Our target was a carboxypeptidase regulatory-like domain-containing protein from Blastopirellula, possibly just one domain of it.

The target sequence: MLLCAAVIVGLGAGCAGRNSNYPELAEVTGAVTVNGKPVENVSIMFDPESGGHASHGLTDAAGKFRLKYTGSTHGAELGPHKVTFIYGDADGPADVLPRKYADQTSSMNAEVTQEGPNEFTFDLKGK

The starting design, a 63-residue minibinder: SNSMYKYDYEMVEDMSKNASPRVKRWLVKRLAKSMGRPFDEKFTDEEIEELLEEYKEELKRNQ

The predicted pose of the binder on its target:
């Protein structure tokens, strides 16, 4: 009994990962707090230390984010990343991030692994 | 079409919509470095806006 026609067409033709120029990716989620308080509308950038393509996220009302790599593709490249934060809502409050993160003199690091989980909590301390 | 910048059009558009001048300046500085373009710390906010649109168009053309 051959029942493969629909499966073959769907899987063989529609495998975006096989036709992608992307390196291997893993899903990344997390949360951002400032002095322990969740913050919304913070942009997070994961820059791979390998020099590859960055991933970015934006925190929601609970201070949680999920990284995008490009377009609708989620995740980040495997390996160590430099993590930076910026607050950029033009209509939002001033002084949301501590100065050292807002002026980019401090950053954090994260290791993205295939095995996961890649769930990171970043607490930005200071004034 | 196989050119892969460190940042792409969709990422830049997503980050720059409703962004403050400070965020736009930060993003343009990163784009310039990634694209091998000079960056002048004295660029005005108006010049940053113009560069951001120029770089977004270049990213769009190279996808």
């Amino acid at each position: 009994m051959l029942l493969c026609a629909a499966v073959i067409v769907g899987l063989g033709a529609g495998c975006a990962g096989r036709n992608s120029n992307y390196p291997e990716l893993a899903e990344v989620t997390g949360a951002v707090t400032v002095n322990g308080k969740p913050v919304e509308n913070v942009s997070i950038m994961f820059d791979p230390e390998s020099g590859g393509h960055a991933s970015h996220g934006l925190t929601d009302a609970a201070g949680k984010f999920r990284l995008k790599y490009t377009g609708s593709t989620h995740g980040a490249e495997l390996g160590p990343h430099k993590v930076t934060f910026i607050y950029g809502d033009a209509d939002g409050p001033a002084d949301v991030l501590p100065r050292k993160y807002a002026d980019q003199t401090s950053s954090m690091n994260a290791e993205v692994t295939q095995e996961g989980p890649n769930e990171f909590t970043f607490d930005l301390k200071g004034k | 079409s196989n050119s892969m910048y460190k940042y792409d059009y969709e990422m830049v558009e997503d980050m720059s919509k409703n962004a403050s001048p400070r965020v736009k300046r930060w993003l343009v500085k990163r784009l310039a470095k990634s694209m091998g373009r000079p960056f002048d710390e004295k660029f005005t906010d108006e010049e940053i806006e113009e560069l951001l649109e120029e770089y977004k168009e270049e990213l769009k053309r190279n996808q």

The site lay across target strands carrying S43, M45, D47, H56 and I86, and extended onto loops bearing H53, K68, T70 and G88. Every structure here was predicted, and every binding outcome was computed from those structures rather than measured.

## Design 1: V23E

We begin in the binder's second helix with V23E, where valine had rested against target G88. Predicted affinity went up, and this became the running best. Glutamate kept the G88 contact and added a hydrogen bond to target S43, probably a better use of a position within reach of a hydroxyl.

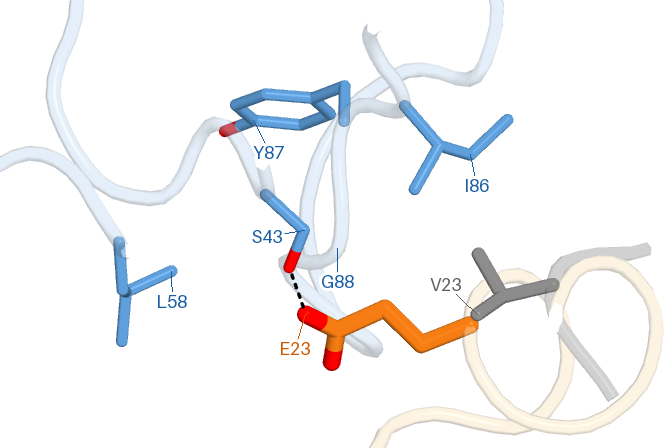
V23E near target S43, I86 and G88, with the old side chain gray, the new one orange and target residues blue. These views use one predicted model apiece and draw its polar contacts as dashes; the discussion ignores those that don't recur across predictions.

## Design 2: M15D

In the first helix, M15D replaced a methionine lying against target M45 and H56. Modelled affinity was far lower than the running best's, and no reliable pose emerged. Burying a short, charged side chain on that patch was probably costly.

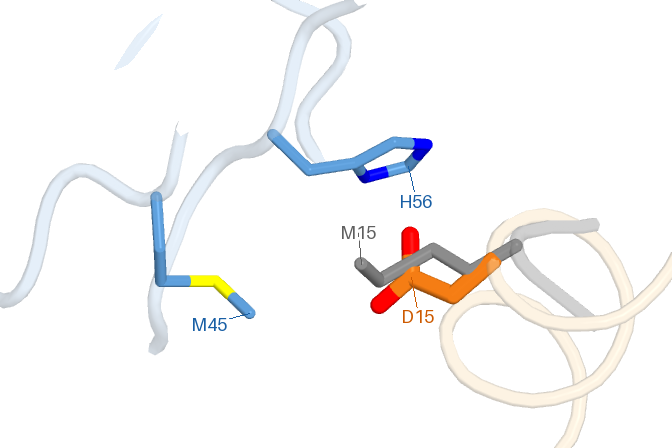
M15D overlaid on the earlier pose, with target M45 and H56.

## Design 3: M15Q

M15Q put glutamine in place of the same methionine over target M45 and H56. Predicted affinity worsened sharply, and the binder could not be placed with confidence. Glutamine is neutral and similar in length, so methionine's hydrophobic character seemed to be what mattered.

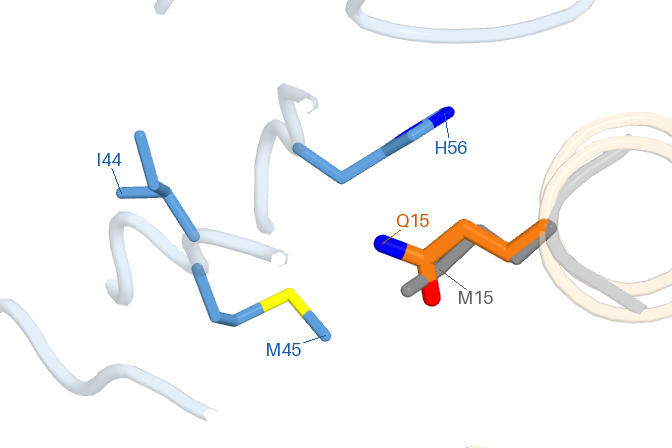
M15Q overlaid on the earlier pose, with target I44, M45 and H56.

## Design 4: W26E

W26E removed a second-helix tryptophan that covered target S43, M45, I86 and Q104 and hydrogen-bonded to Q104. Expected affinity fell steeply. The binder shifted, glutamate only grazed target A102 and Q104, and binder E23 left target G88. The broad ring had probably anchored this helix.

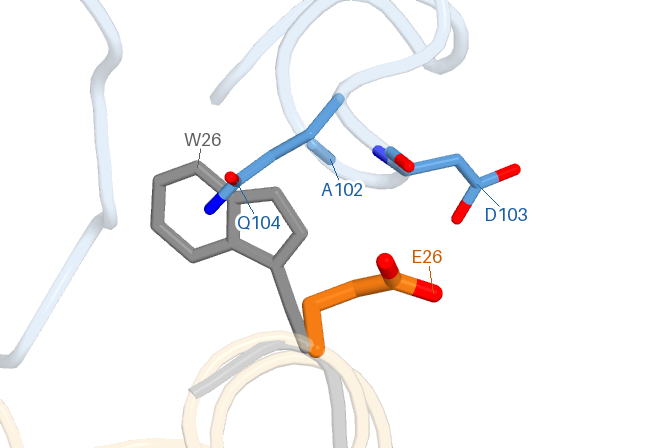
W26E beside target A102, D103 and Q104, with the old binder overlaid on the new pose.

## Design 5: D14N

D14N neutralized a first-helix aspartate that formed a salt bridge with target K68 and a hydrogen bond with target H56. Computed affinity went down. Asparagine merely brushed target S43 and H56, and despite some new packing elsewhere, binder E23 and W26 lost their hydrogen bonds. The charge pair had likely helped position the binder.

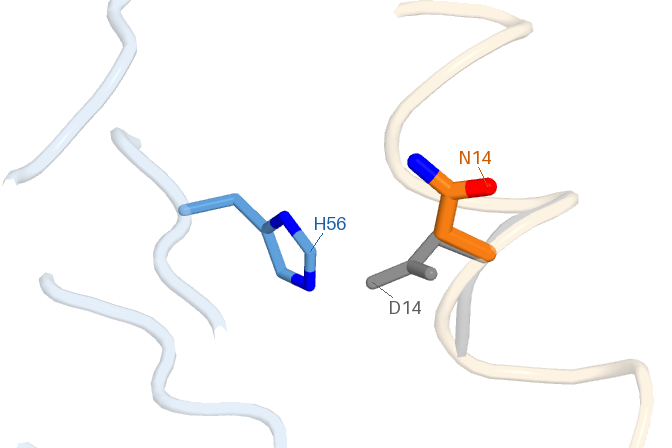
D14N beside target H56, with the old binder overlaid on the new pose.

## Design 6: D8Q

In the binder's N-terminal loop, D8Q replaced an aspartate hydrogen-bonded to target H53 and T70. Predicted affinity was higher, so the running best now carried V23E and D8Q. Glutamine gave up those bonds but packed against target H53 and Y69, while binder W26 gained target T84 and F85. Longer reach apparently suited these aromatic neighbors.

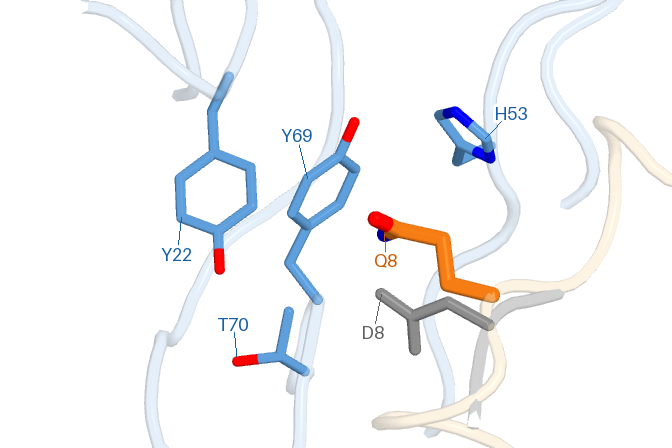
D8Q among target Y22, H53, Y69 and T70.

## Design 7: Y55L

Y55L changed a third-helix tyrosine with no lasting target contact. Modelled affinity was maintained, and the substitution was not kept. Leucine also stayed clear of the target, which probably explains the indifference.

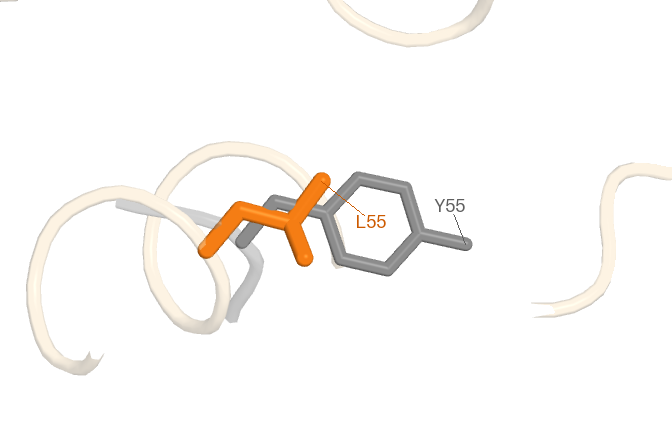
Y55L, with no target residue near enough to draw.

## Design 8: E10H

E10H replaced a first-helix glutamate that lightly touched target Y22, T70 and G71. Expected affinity stayed level, leaving the running best unchanged. Histidine only skimmed target T70 and G71, suggesting that neither side chain contributed much.

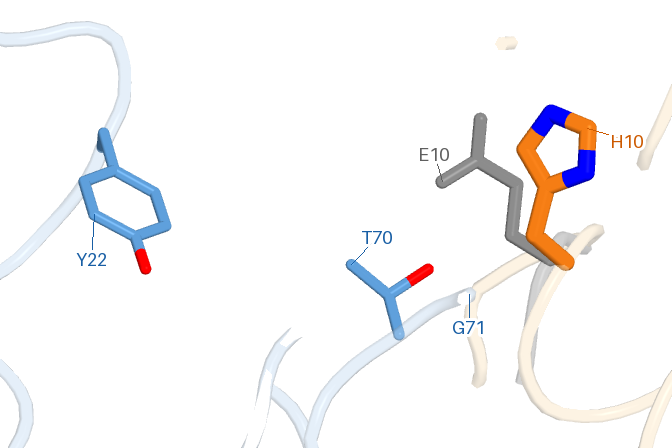
E10H near target Y22, T70 and G71.

## Design 9: E23K

E23K reversed the charge of the glutamate that hydrogen-bonded to target S43 and packed against S43 and G88. Predicted affinity went far down. Lysine still bonded to S43 and touched target I86 and G88. New backbone bonds formed nearby, but binder Y7 lost its bond to target D47, and binder M11 left target M45. The S43 bond alone was apparently insufficient.

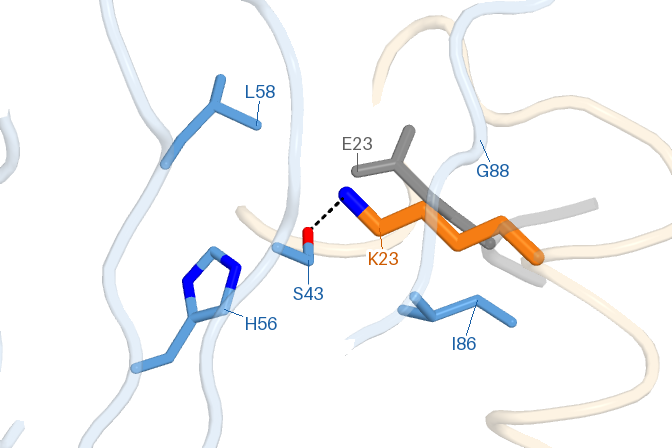
E23K with target S43, I86 and G88.

## Design 10: E23Q

E23Q swapped that glutamate, beside target S43 and G88, for its neutral amide. Computed affinity was lower than the running best's. Glutamine hydrogen-bonded to target N41 and S43 and still met G88, so the contacts did not explain the loss. The negative charge may itself have helped, though it had no salt-bridge partner.

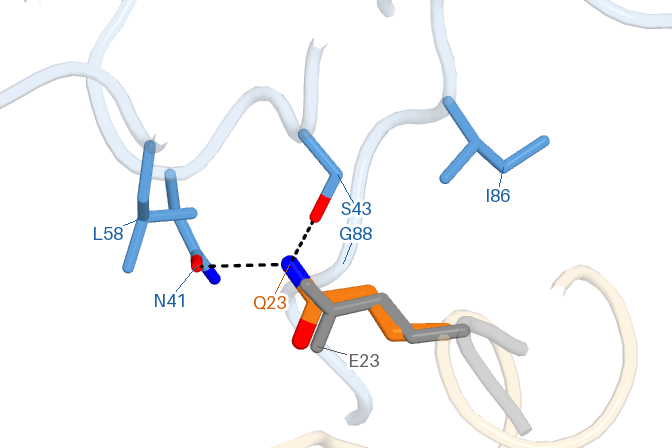
E23Q with target N41, S43 and G88.

## Design 11: E10D

E10D shortened the glutamate at the fringe of target Y22, T70 and G71. Predicted affinity worsened. Aspartate packed on target T70, while binder W26 lost target T84, as it had with histidine here. The contacts offered no clear cause, though aspartate's weaker preference for helices might have contributed.

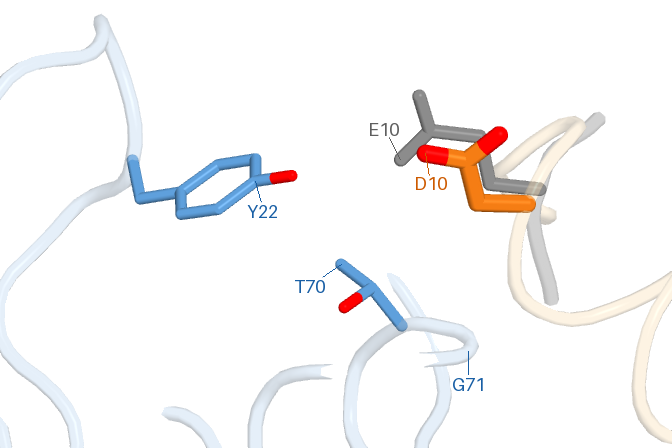
E10D near target Y22, T70 and G71.

## Design 12: R22L

R22L replaced a second-helix arginine that lay on target I86 and hydrogen-bonded to the backbone of target Y87 and D89. Modelled affinity fell a long way. Leucine made no stable contact, the binder moved, and its S20 lost hold of target G88. Arginine's length and hydrogen-bond donors had probably secured this edge.

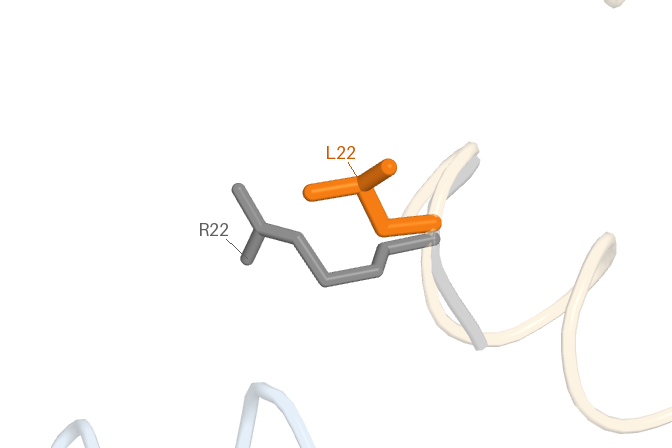
R22L, with the old binder overlaid on the new pose and no target residue near enough to draw.

## Design 13: Q8A

Q8A trimmed the loop glutamine that packed against target H53 and Y69. Expected affinity went sharply down. Alanine scarcely reached H53, binder Y7 lost its bond to target D47, and binder W26 let go of target T84 and F85. This again suggested that position 8 needed reach.

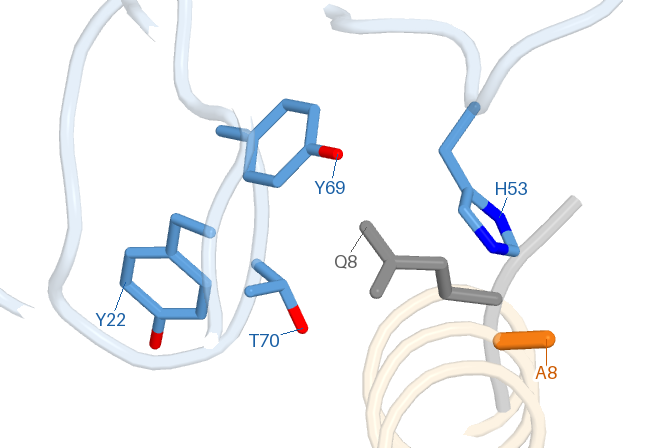
Q8A among target Y22, H53, Y69 and T70.

## Design 14: Y5N

Y5N changed a loop tyrosine whose contact was a backbone hydrogen bond to target H53. Predicted affinity was lower. Asparagine preserved that bond, leaving the decline unexplained by contacts; a small polar residue may simply have suited this loop less well.

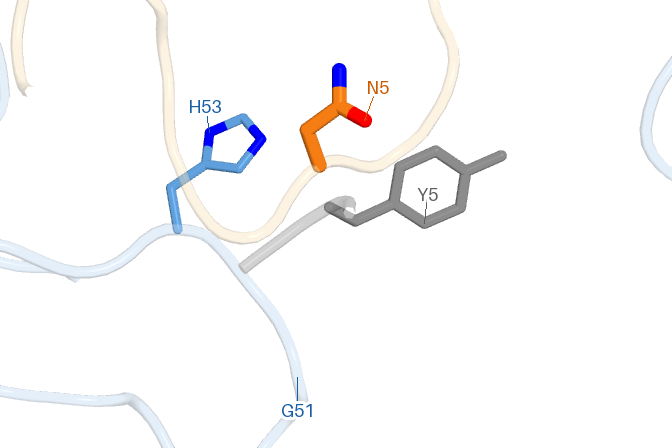
Y5N near target G51 and H53.

## Design 15: E23M

E23M put a hydrophobic side chain where glutamate met target S43 and G88. Computed affinity worsened greatly. Methionine packed on target I86 instead, the S43 bond disappeared, and binder W26 lost target S43 and T84. Set beside valine, lysine and glutamine, this suggested that the position favored an acidic hydrogen-bond acceptor.

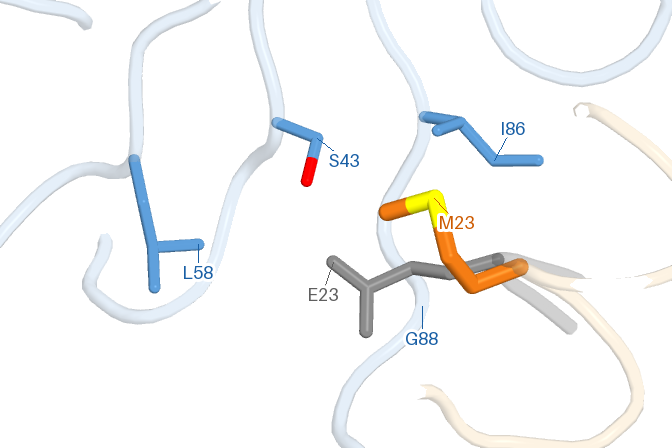
E23M with target S43, I86 and G88.

## Design 16: D14V

D14V removed the aspartate that paired with target K68 and rested on target G71. Predicted affinity fell drastically, and no dependable pose was found. Like asparagine, valine could not form the salt bridge, and its lack of any polar group probably made matters worse.

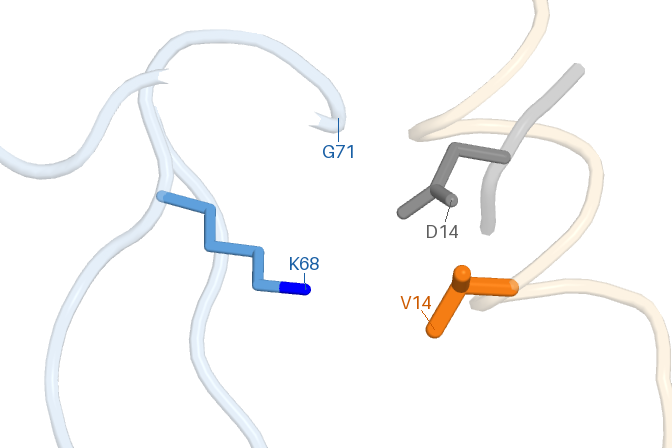
D14V beside target K68 and G71.

## Design 17: M15P

M15P placed proline in the first helix, where methionine covered target M45 and H56. Modelled affinity went far down, with no trustworthy pose. Proline likely both sacrificed the long hydrophobic contact and distorted the helix.

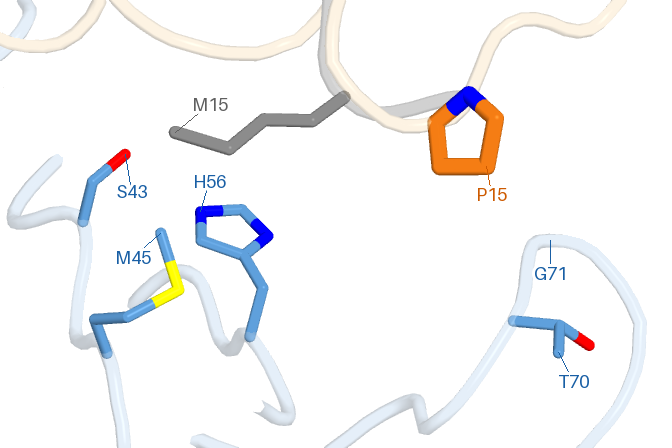
M15P overlaid on the earlier pose, with target S43, M45 and H56.

## Design 18: Y5V

Y5V replaced the loop tyrosine whose backbone bonded to target H53. Predicted affinity was higher, and this became the running best. Valine packed against target D47 and A54. Binder K6 gained a backbone bond to target G52 and packing on H53, and binder Q8 reached target T70, although binder Y7 lost its bond to target D47. A compact, nonpolar side chain probably seated the loop better than tyrosine or asparagine.

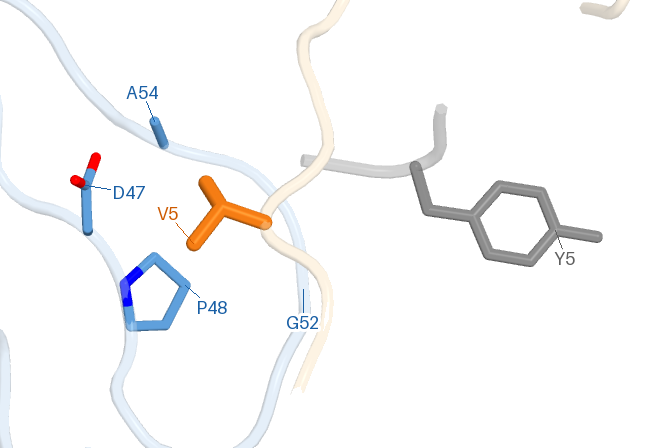
Y5V with target D47, P48, G52 and A54.

## What this target wants

The best design overall combined V23E, D8Q and Y5V. Its modelled interface was confident, and its predicted affinity was far above the start's.

The final sequence: SNSMVKYQYEMVEDMSKNASPREKRWLVKRLAKSMGRPFDEKFTDEEIEELLEEYKEELKRNQ

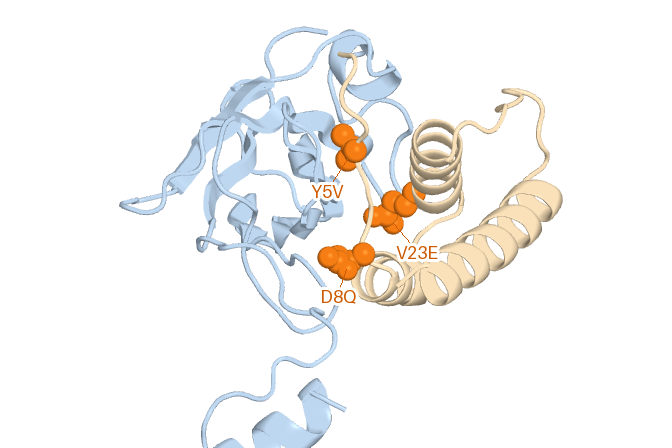
The final complex, with the target pale blue, the binder pale orange and the side chains changed from the start as orange spheres.

The predictions favored a hydrophobic center, with binder M15 over target M45 and H56, and the large ring of binder W26 across target M45, I86 and their neighbors. Binder Y7 and M11 also packed on M45, though neither was varied.

Around that center, they favored specific polar partners: an aspartate at binder position 14 for target K68, an arginine at 22 for the target backbone around Y87, and a glutamate at 23 for target S43. Binder R30, also untested, formed a salt bridge with target D47.

In the N-terminal loop, the models preferred a compact hydrophobic residue at 5 and glutamine's reach at 8, with the backbone of binder K6 bonded to target G52 and A54. Position 55 tolerated leucine, and position 10 tolerated histidine but not aspartate.

The predictions argued against polar residues or proline at 15, trading the ring at 26 for an acid, removing the charges at 14, 22 or 23, a short side chain at 8, and asparagine at 5.